The helical site on this target, an amino acid adenylation protein from Gammaproteobacteria, posed a mixed chemical problem: a binder had to cover aromatic and aliphatic side chains while accommodating the glutamates and arginines among them. Replacements were tried stepwise in a nanobody (VHH), each time on the best design so far, called the parent sequence. All structures and effects on binding described here were computed, and however plausible, none was measured.

Target sequence: MKYQFCTTNALTKWLKTDLPRLPAEPGKQVGVNSITSTAEQMSWQLHIIENSYGSWHKTIIATEANSRFTVFIPVDLLMTPDQLTKRLQMEWQYVLAETLQLHSDMPRSDIAFLLSNLSDVSFETEWVKNTDLSVNGHIGDAGLWLTQTLADKRRAELSPELALELAVYLNTQPKRVQKKARFIPAEKLLEYCHTLDGAGQPSTQDEKCTDLLQPGGNVVYLKDFKP

Starting nanobody: QVQLAETGGGLVQPGGARTLSCAASESEFPIVVMGWYRQAPGKPRELVAEIEDDGTTKYGDSLKGRFTISRDNAANTVNLQMNNLAPEDTALYYCNATQKPDGRTVFYWGQGTQVTVSS

Here is the predicted structure of the unmutated complex.
Amino acid sequence: MKYQFCTTNALTKWLKTDLPRLPAEPGKQVGVNSITSTAEQMSWQLHIIENSYGSWHKTIIATEANSRFTVFIPVDLLMTPDQLTKRLQMEWQYVLAETLQLHSDMPRSDIAFLLSNLSDVSFETEWVKNTDLSVNGHIGDAGLWLTQTLADKRRAELSPELALELAVYLNTQPKRVQKKARFIPAEKLLEYCHTLDGAGQPSTQDEKCTDLLQPGGNVVYLKDFKP
Amino acid sequence: QVQLAETGGGLVQPGGARTLSCAASESEFPIVVMGWYRQAPGKPRELVAEIEDDGTTKYGDSLKGRFTISRDNAANTVNLQMNNLAPEDTALYYCNATQKPDGRTVFYWGQGTQVTVSS
Repeated sequence: MKYQFCTTNALTKWLKTDLPRLPAEPGKQVGVNSITSTAEQMSWQLHIIENSYGSWHKTIIATEANSRFTVFIPVDLLMTPDQLTKRLQMEWQYVLAETLQLHSDMPRSDIAFLLSNLSDVSFETEWVKNTDLSVNGHIGDAGLWLTQTLADKRRAELSPELALELAVYLNTQPKRVQKKARFIPAEKLLEYCHTLDGAGQPSTQDEKCTDLLQPGGNVVYLKDFKP
Repeated sequence: QVQLAETGGGLVQPGGARTLSCAASESEFPIVVMGWYRQAPGKPRELVAEIEDDGTTKYGDSLKGRFTISRDNAANTVNLQMNNLAPEDTALYYCNATQKPDGRTVFYWGQGTQVTVSS
């Protein structure tokens, strides 16, 4: 397995490293490819924002290509790509586990087995300069929501606890890509994770989709969420 | 990081008893759940027992009341008492611990200890 971490220009500058551009198909523009996660590769779009205008407090936002699963990484100090790889891998698995505990009927033992099976997967890491415009659009929306949330709380720093809370909420909200059916990011990421552990058992979507996708149930628009 | 040290595995005769023990290293955050899981050859892993820091227990459906979990919170130690062992209890037994640092659920696994029930 391989992580493909795609960085925007802003994040590449913050990392202070020279990253290769993701090659494009013939006749297409280099560095703006659409990204997809496959059985061999887990692809993420990454971007960095200031927590408020001119703030030295920053947040890295990472979104998984297929599920739109999103995590927030508060950063105050520079990190190497290797340090950031470890931080990203830990955070997306923590957010998934917490989301499943709070918003699914999945027993604790099954969540523990899921994460144990994921730990058996060997990941190599590829860092590339690339911006998937569709995925980065979702990052932009999440970034605006984050900065507004911090402004409403009169805070510049994103605590680890708030970062988790915002990610859990965001990953349980219905998303749509183009004209396709709506989906829940956490559920779609869970389905992808099951393809990696070799269990071969499809996740049961009936209970999860019913609980998360029904209008007027647990659906709250991002602008209306108060942490 | 939490490290788990498992003891008490080995060869046991049918109808015998054995106690598994697992000690967790000290850490900054309290351990909220400890438990035992097992995997027999060619079978999926299954819950044996888990115990919360408040003493609440949960057992796997297949144990028929033969196993008892207990916990010492001060020592960060969990014990599994296994009675009336049968060949179908032959498995690799794993200790597990759960923490919630900053609200994040983290699972730790032991290397496992083999229990073999045979004549």

Numbering is sequential along each chain and follows no antibody scheme. In the starting model, binder V33 (CDR1) and E50 (CDR2) met target R108, framework residues covered target S109, A112 and F113, and CDR3 supplied the remaining contacts.

Step 1, D102Y+V106I in CDR3, weakened predicted binding. Binder D102 had rested against target P160 and E161, close to the latter's negative charge, and V106 against target Y94. The variant could not be placed reliably, so its contacts offered no explanation, and it was discarded.

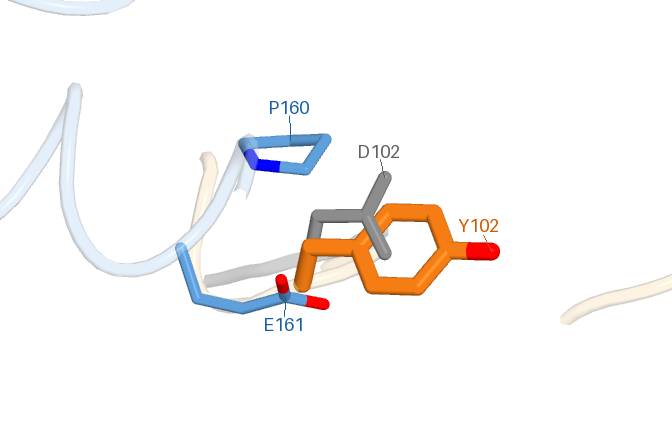
D102Y overlaid on the parent pose near target P160 and E161, with the old side chain gray, the new one orange and target residues blue. Each close-up shows one of several predicted models, with close polar atoms joined by dashes; some don't hold up in repeat predictions, and the text doesn't count them.

In step 2, D102E+R104Y made predicted binding much weaker. Binder R104 had formed a salt bridge with target E91, hydrogen-bonded to the target P160 backbone and lain against target Y94, P160 and L164. No dependable pose emerged, but tyrosine could not have kept the salt bridge, and glutamate retained the negative charge at position 102.

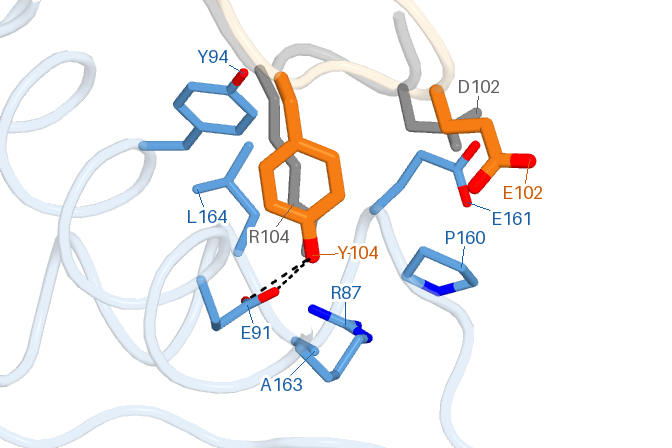
D102E+R104Y with target residues including E91, Y94, P160, E161 and L164.

Step 3 combined V106Q+F107L, and predicted binding was again much weaker. Binder F107 had nestled among target R108, I111, A112 and L115. The new pose was uncertain; a smaller side chain on that patch, a polar glutamine beside target Y94, or both may have cost hydrophobic contact.

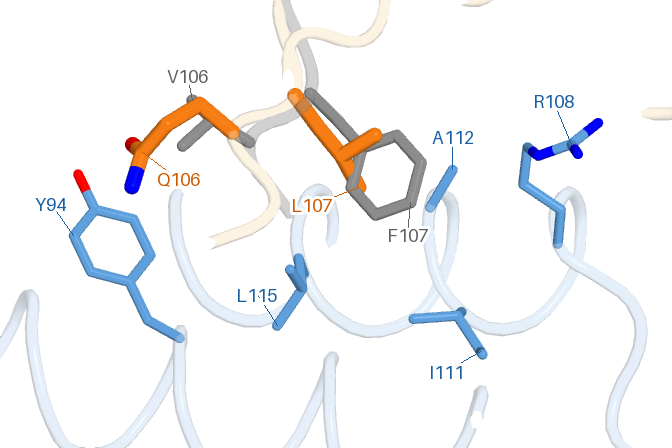
V106Q+F107L on the parent pose, with target Y94, R108, I111, A112 and L115.

With K58N+T98S in step 4, predicted binding became stronger. In CDR3, T98 had only grazed target R108, whereas S98 hydrogen-bonded to it in a shifted pose. Position 58 in CDR2 made no lasting contact before or after. Losing the threonine methyl may have let the hydroxyl approach the arginine, although neither replacement was tested alone. Both entered the parent sequence.

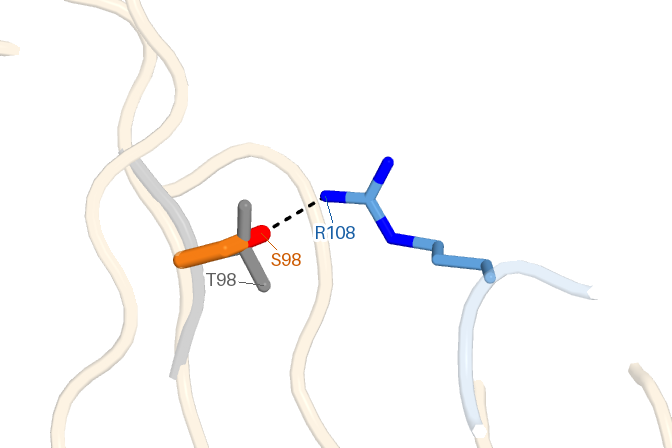
T98S beside target R108, with the old binder overlaid on the new pose.

Step 5, V33I+T105V, gave much weaker predicted binding. Binder V33 had leaned on target R108, and T105 in CDR3 had hydrogen-bonded to target Q101. The variant had no reliable placement. Valine lacks the threonine hydroxyl, and isoleucine may have crowded the arginine, so either could have contributed.

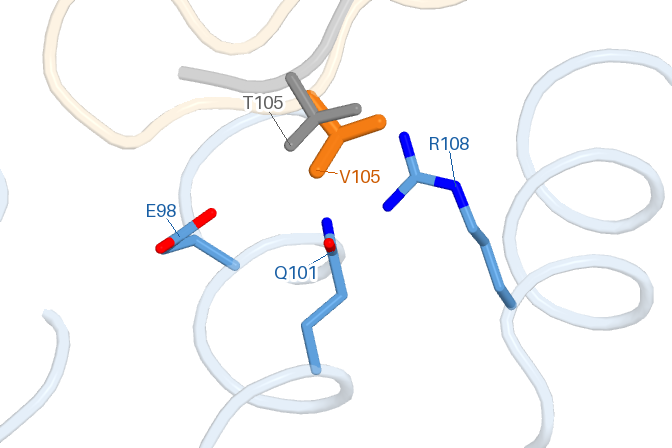
T105V on the parent pose, with target E98, Q101 and R108.

R104L+T105Y, in step 6, also left predicted binding much weaker. Leucine removed the charge that had paired with target E91, and tyrosine put a bulky ring where a small polar residue had met target Q101. Both were plausible causes, but the new contacts could not be established.

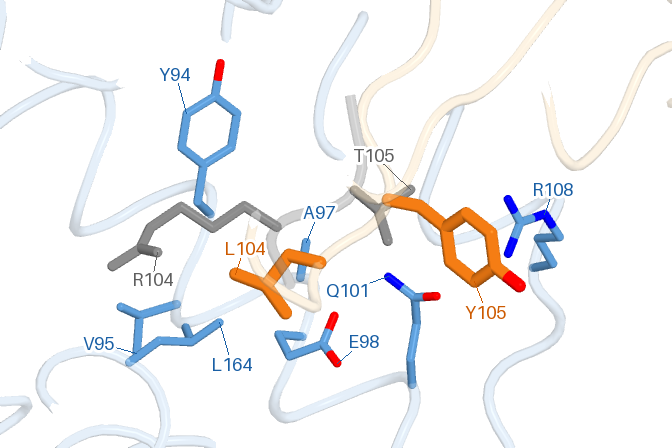
R104L+T105Y on the parent pose, with target residues including Y94, E98, Q101 and L164.

Step 7 introduced Q99N+V106I in CDR3, and predicted binding was much stronger. Neither residue at binder position 99 held a steady contact, and I106 lay against target Y94 as valine had. The pose shifted, and binder D102 gained contact with target E161. The larger isoleucine may have covered the tyrosine ring better, but V106I had also been part of the loss in step 1, so its partner replacement or the background evidently mattered. The pair was carried forward.

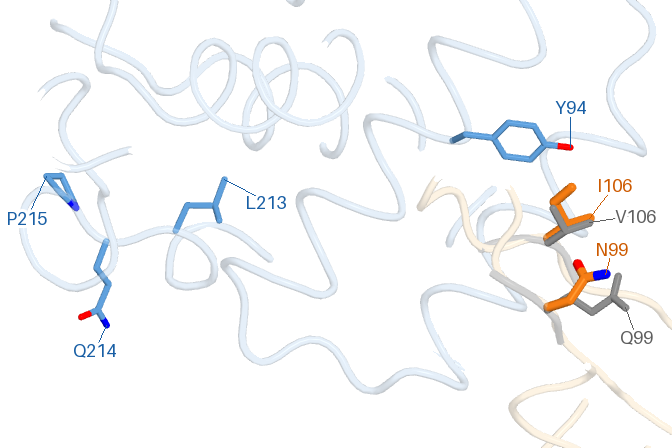
Q99N+V106I with target Y94, L213, Q214 and P215.

In step 8, R104K alone made predicted binding much weaker. The arginine had still bridged to target E91, bonded to the target P160 backbone and touched target Y94 and L164; the lysine variant had no trustworthy pose. Positive charge was apparently insufficient, perhaps because only the broad guanidinium group could reach both polar partners.

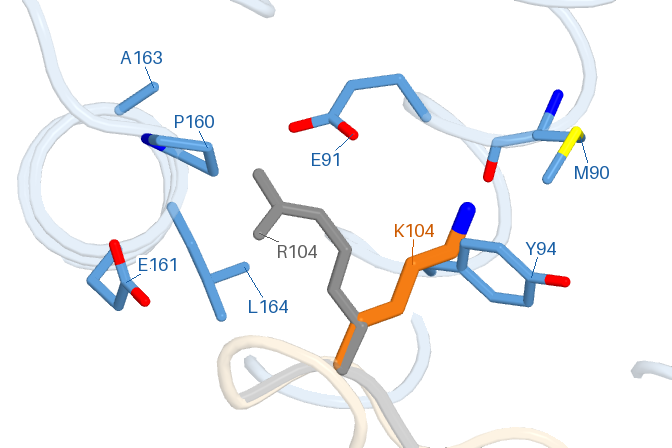
R104K on the parent pose, with target residues including E91, Y94, P160 and L164.

Step 9, R104Y+F107Y, greatly weakened predicted binding. It removed the same arginine and added a hydroxyl to the ring that had sat against target R108, I111, A112 and L115. That largely nonpolar patch might disfavor a hydroxyl, but the pose was unresolved and the arginine loss could have sufficed.

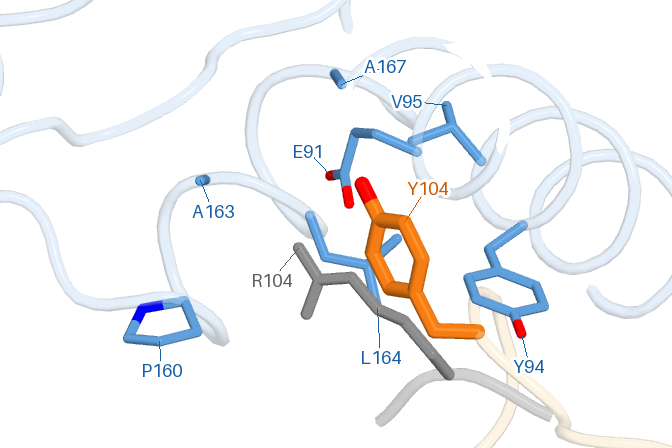
R104Y on the parent pose, with target residues including E91, Y94, P160 and L164.

After S98R+R104P in step 10, predicted binding was much weaker. The serine that had bonded to target R108 became a large residue of the same charge as that partner. Proline could reproduce none of the polar contacts of binder R104 and may have distorted CDR3, although no reliable structure showed this.

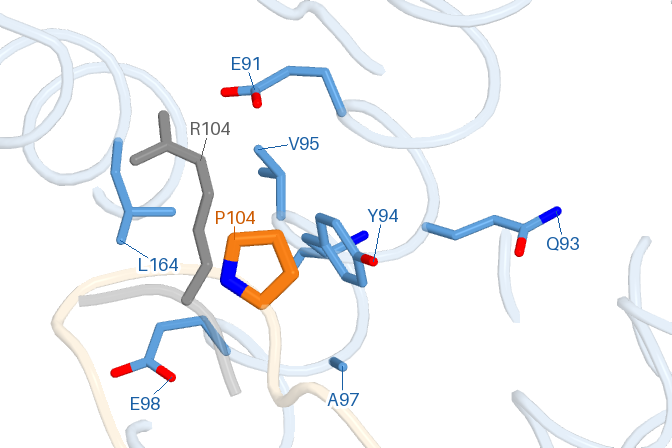
R104P on the parent pose, with target residues including E91, Y94, E98 and L164.

Step 11 paired S98P+D102E and likewise produced much weaker predicted binding. Proline removed the hydroxyl facing target R108 and constrained the backbone, while glutamate kept an acid at the position facing target E161. The pose was uncertain, and the two effects could not be separated.

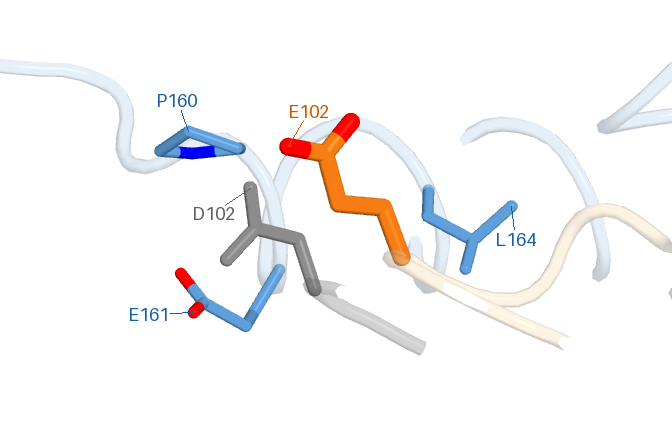
D102E on the parent pose, with target P160, E161 and L164.

For T105K, in step 12, predicted binding was much weaker. Threonine had hydrogen-bonded to target Q101, and the lysine variant could not be positioned with confidence. Together with steps 5 and 6, this suggested a need for a short polar side chain.

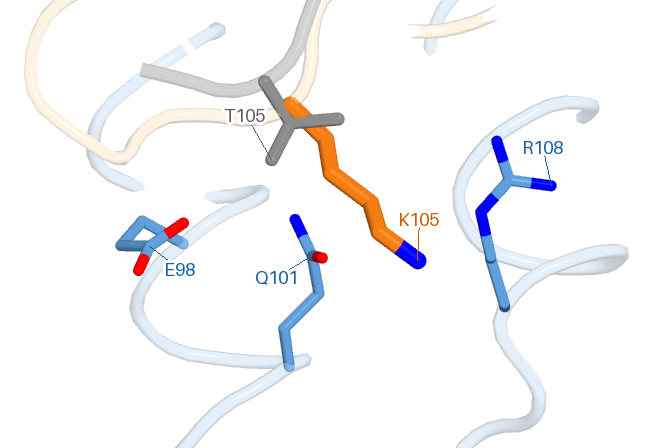
T105K on the parent pose, with target E98, Q101 and R108.

Step 13, I106T, sharply weakened predicted binding. Isoleucine had pressed against target Y94, whereas threonine scarcely reached it. The pose moved, and binder D102 lost its contact with target E161. This single replacement supported the inference that position 106 needed nonpolar bulk against the ring.

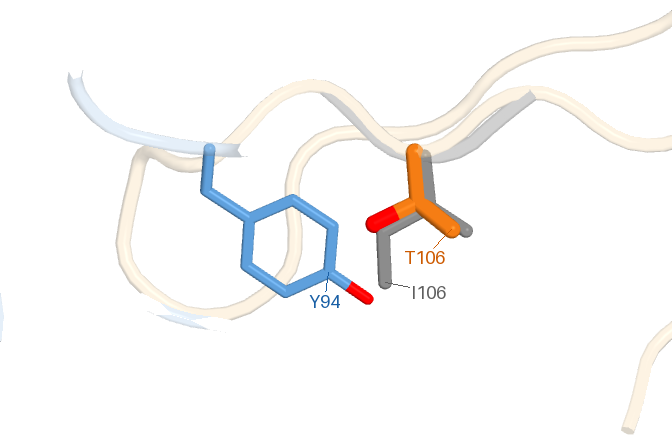
I106T beside target Y94.

In step 14, D102H strengthened predicted binding. Histidine kept the contacts with target P160 and E161 and formed a hydrogen bond to that glutamate. Exchanging a repelling carboxylate for a hydrogen-bond donor probably explained the gain. The pose also shifted, and binder R104 no longer sat close to the like charge of target R87. H102 joined the parent sequence.

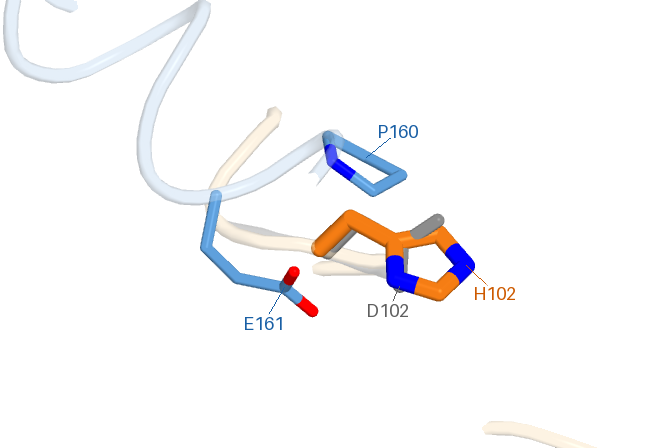
D102H with target P160 and E161.

Step 15, N96G at the base of CDR3, resulted in much weaker predicted binding. The asparagine had only brushed target R108, and the variant had no dependable pose. Contacts did not explain so large a loss, though glycine may have loosened the loop.

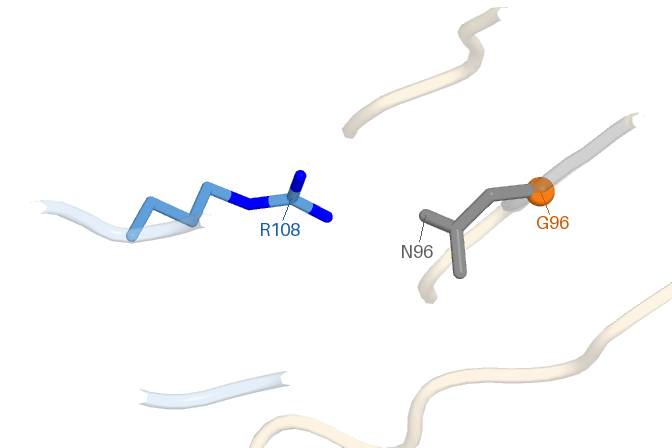
N96G on the parent pose, beside target R108.

With V32L+H102N in step 16, predicted binding was weaker. Position 32 in CDR1 made no stable contact with either side chain. Binder N102 still touched target P160 and E161 but lacked the hydrogen bond, a likely cause, although an indirect effect of V32L was not excluded.

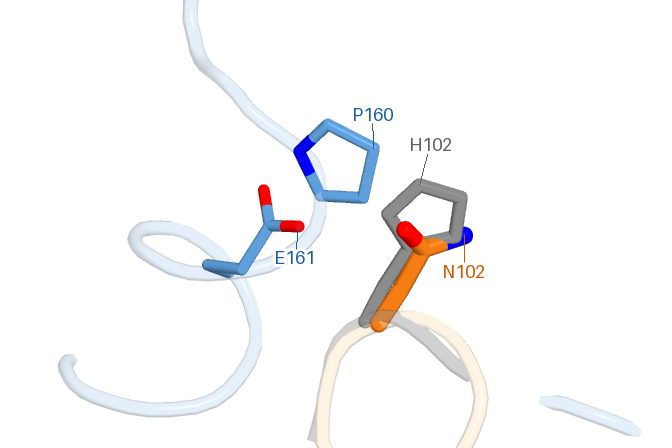
H102N with target P160 and E161.

Step 17, H102L+G103F, made predicted binding much weaker. Leucine could not supply the histidine's hydrogen bond to target E161, and phenylalanine replaced a CDR3 glycine that had lightly touched target E98 and L164. Crowding or loop strain was possible, but the variant's placement remained unclear.

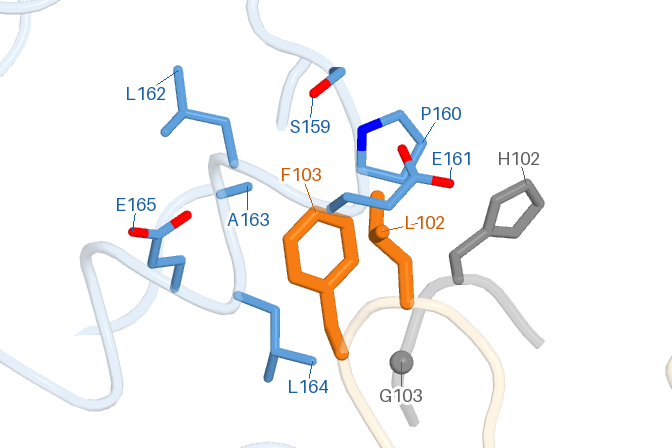
H102L+G103F on the parent pose, with target residues S159 through E165.

The best design was therefore that of step 14, carrying K58N+T98S+Q99N+D102H+V106I. Its predicted binding was much stronger than that of the starting nanobody, and its interface was modelled with confidence.

Final sequence: QVQLAETGGGLVQPGGARTLSCAASESEFPIVVMGWYRQAPGKPRELVAEIEDDGTTNYGDSLKGRFTISRDNAANTVNLQMNNLAPEDTALYYCNASNKPHGRTIFYWGQGTQVTVSS

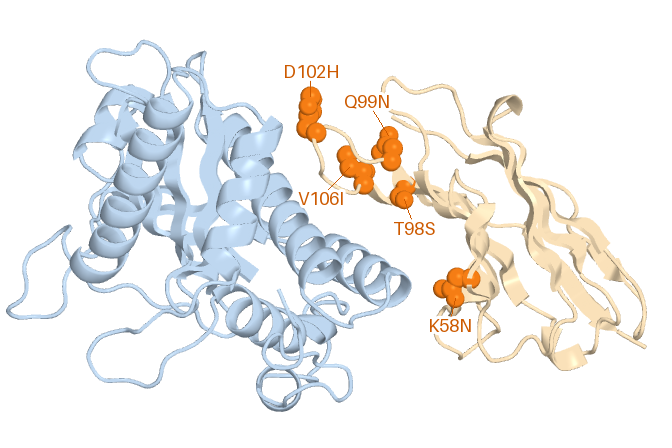
The final complex, with the target pale blue, the binder pale orange and side chains that differ from the start as orange spheres.

Overall, the predictions favored a CDR3 that matched polar target groups with specific partners: arginine at binder position 104 for target E91 and the P160 backbone, histidine at 102 for target E161, serine at 98 for target R108 and threonine at 105 for target Q101. They favored nonpolar bulk at 106 against target Y94, and probably phenylalanine at 107 against target I111, A112 and L115, although positions 98 and 107 were changed only in pairs. Salt bridges from binder E50 and K100 to target R108 and E98, respectively, and framework contacts from Y37, R45 and L47 around target S109 and F113 were present but untested. The predictions disfavored replacing binder R104, even with lysine, and argued against an acid at 102, a long charged residue at 105, a polar residue at 106 and glycine at 96.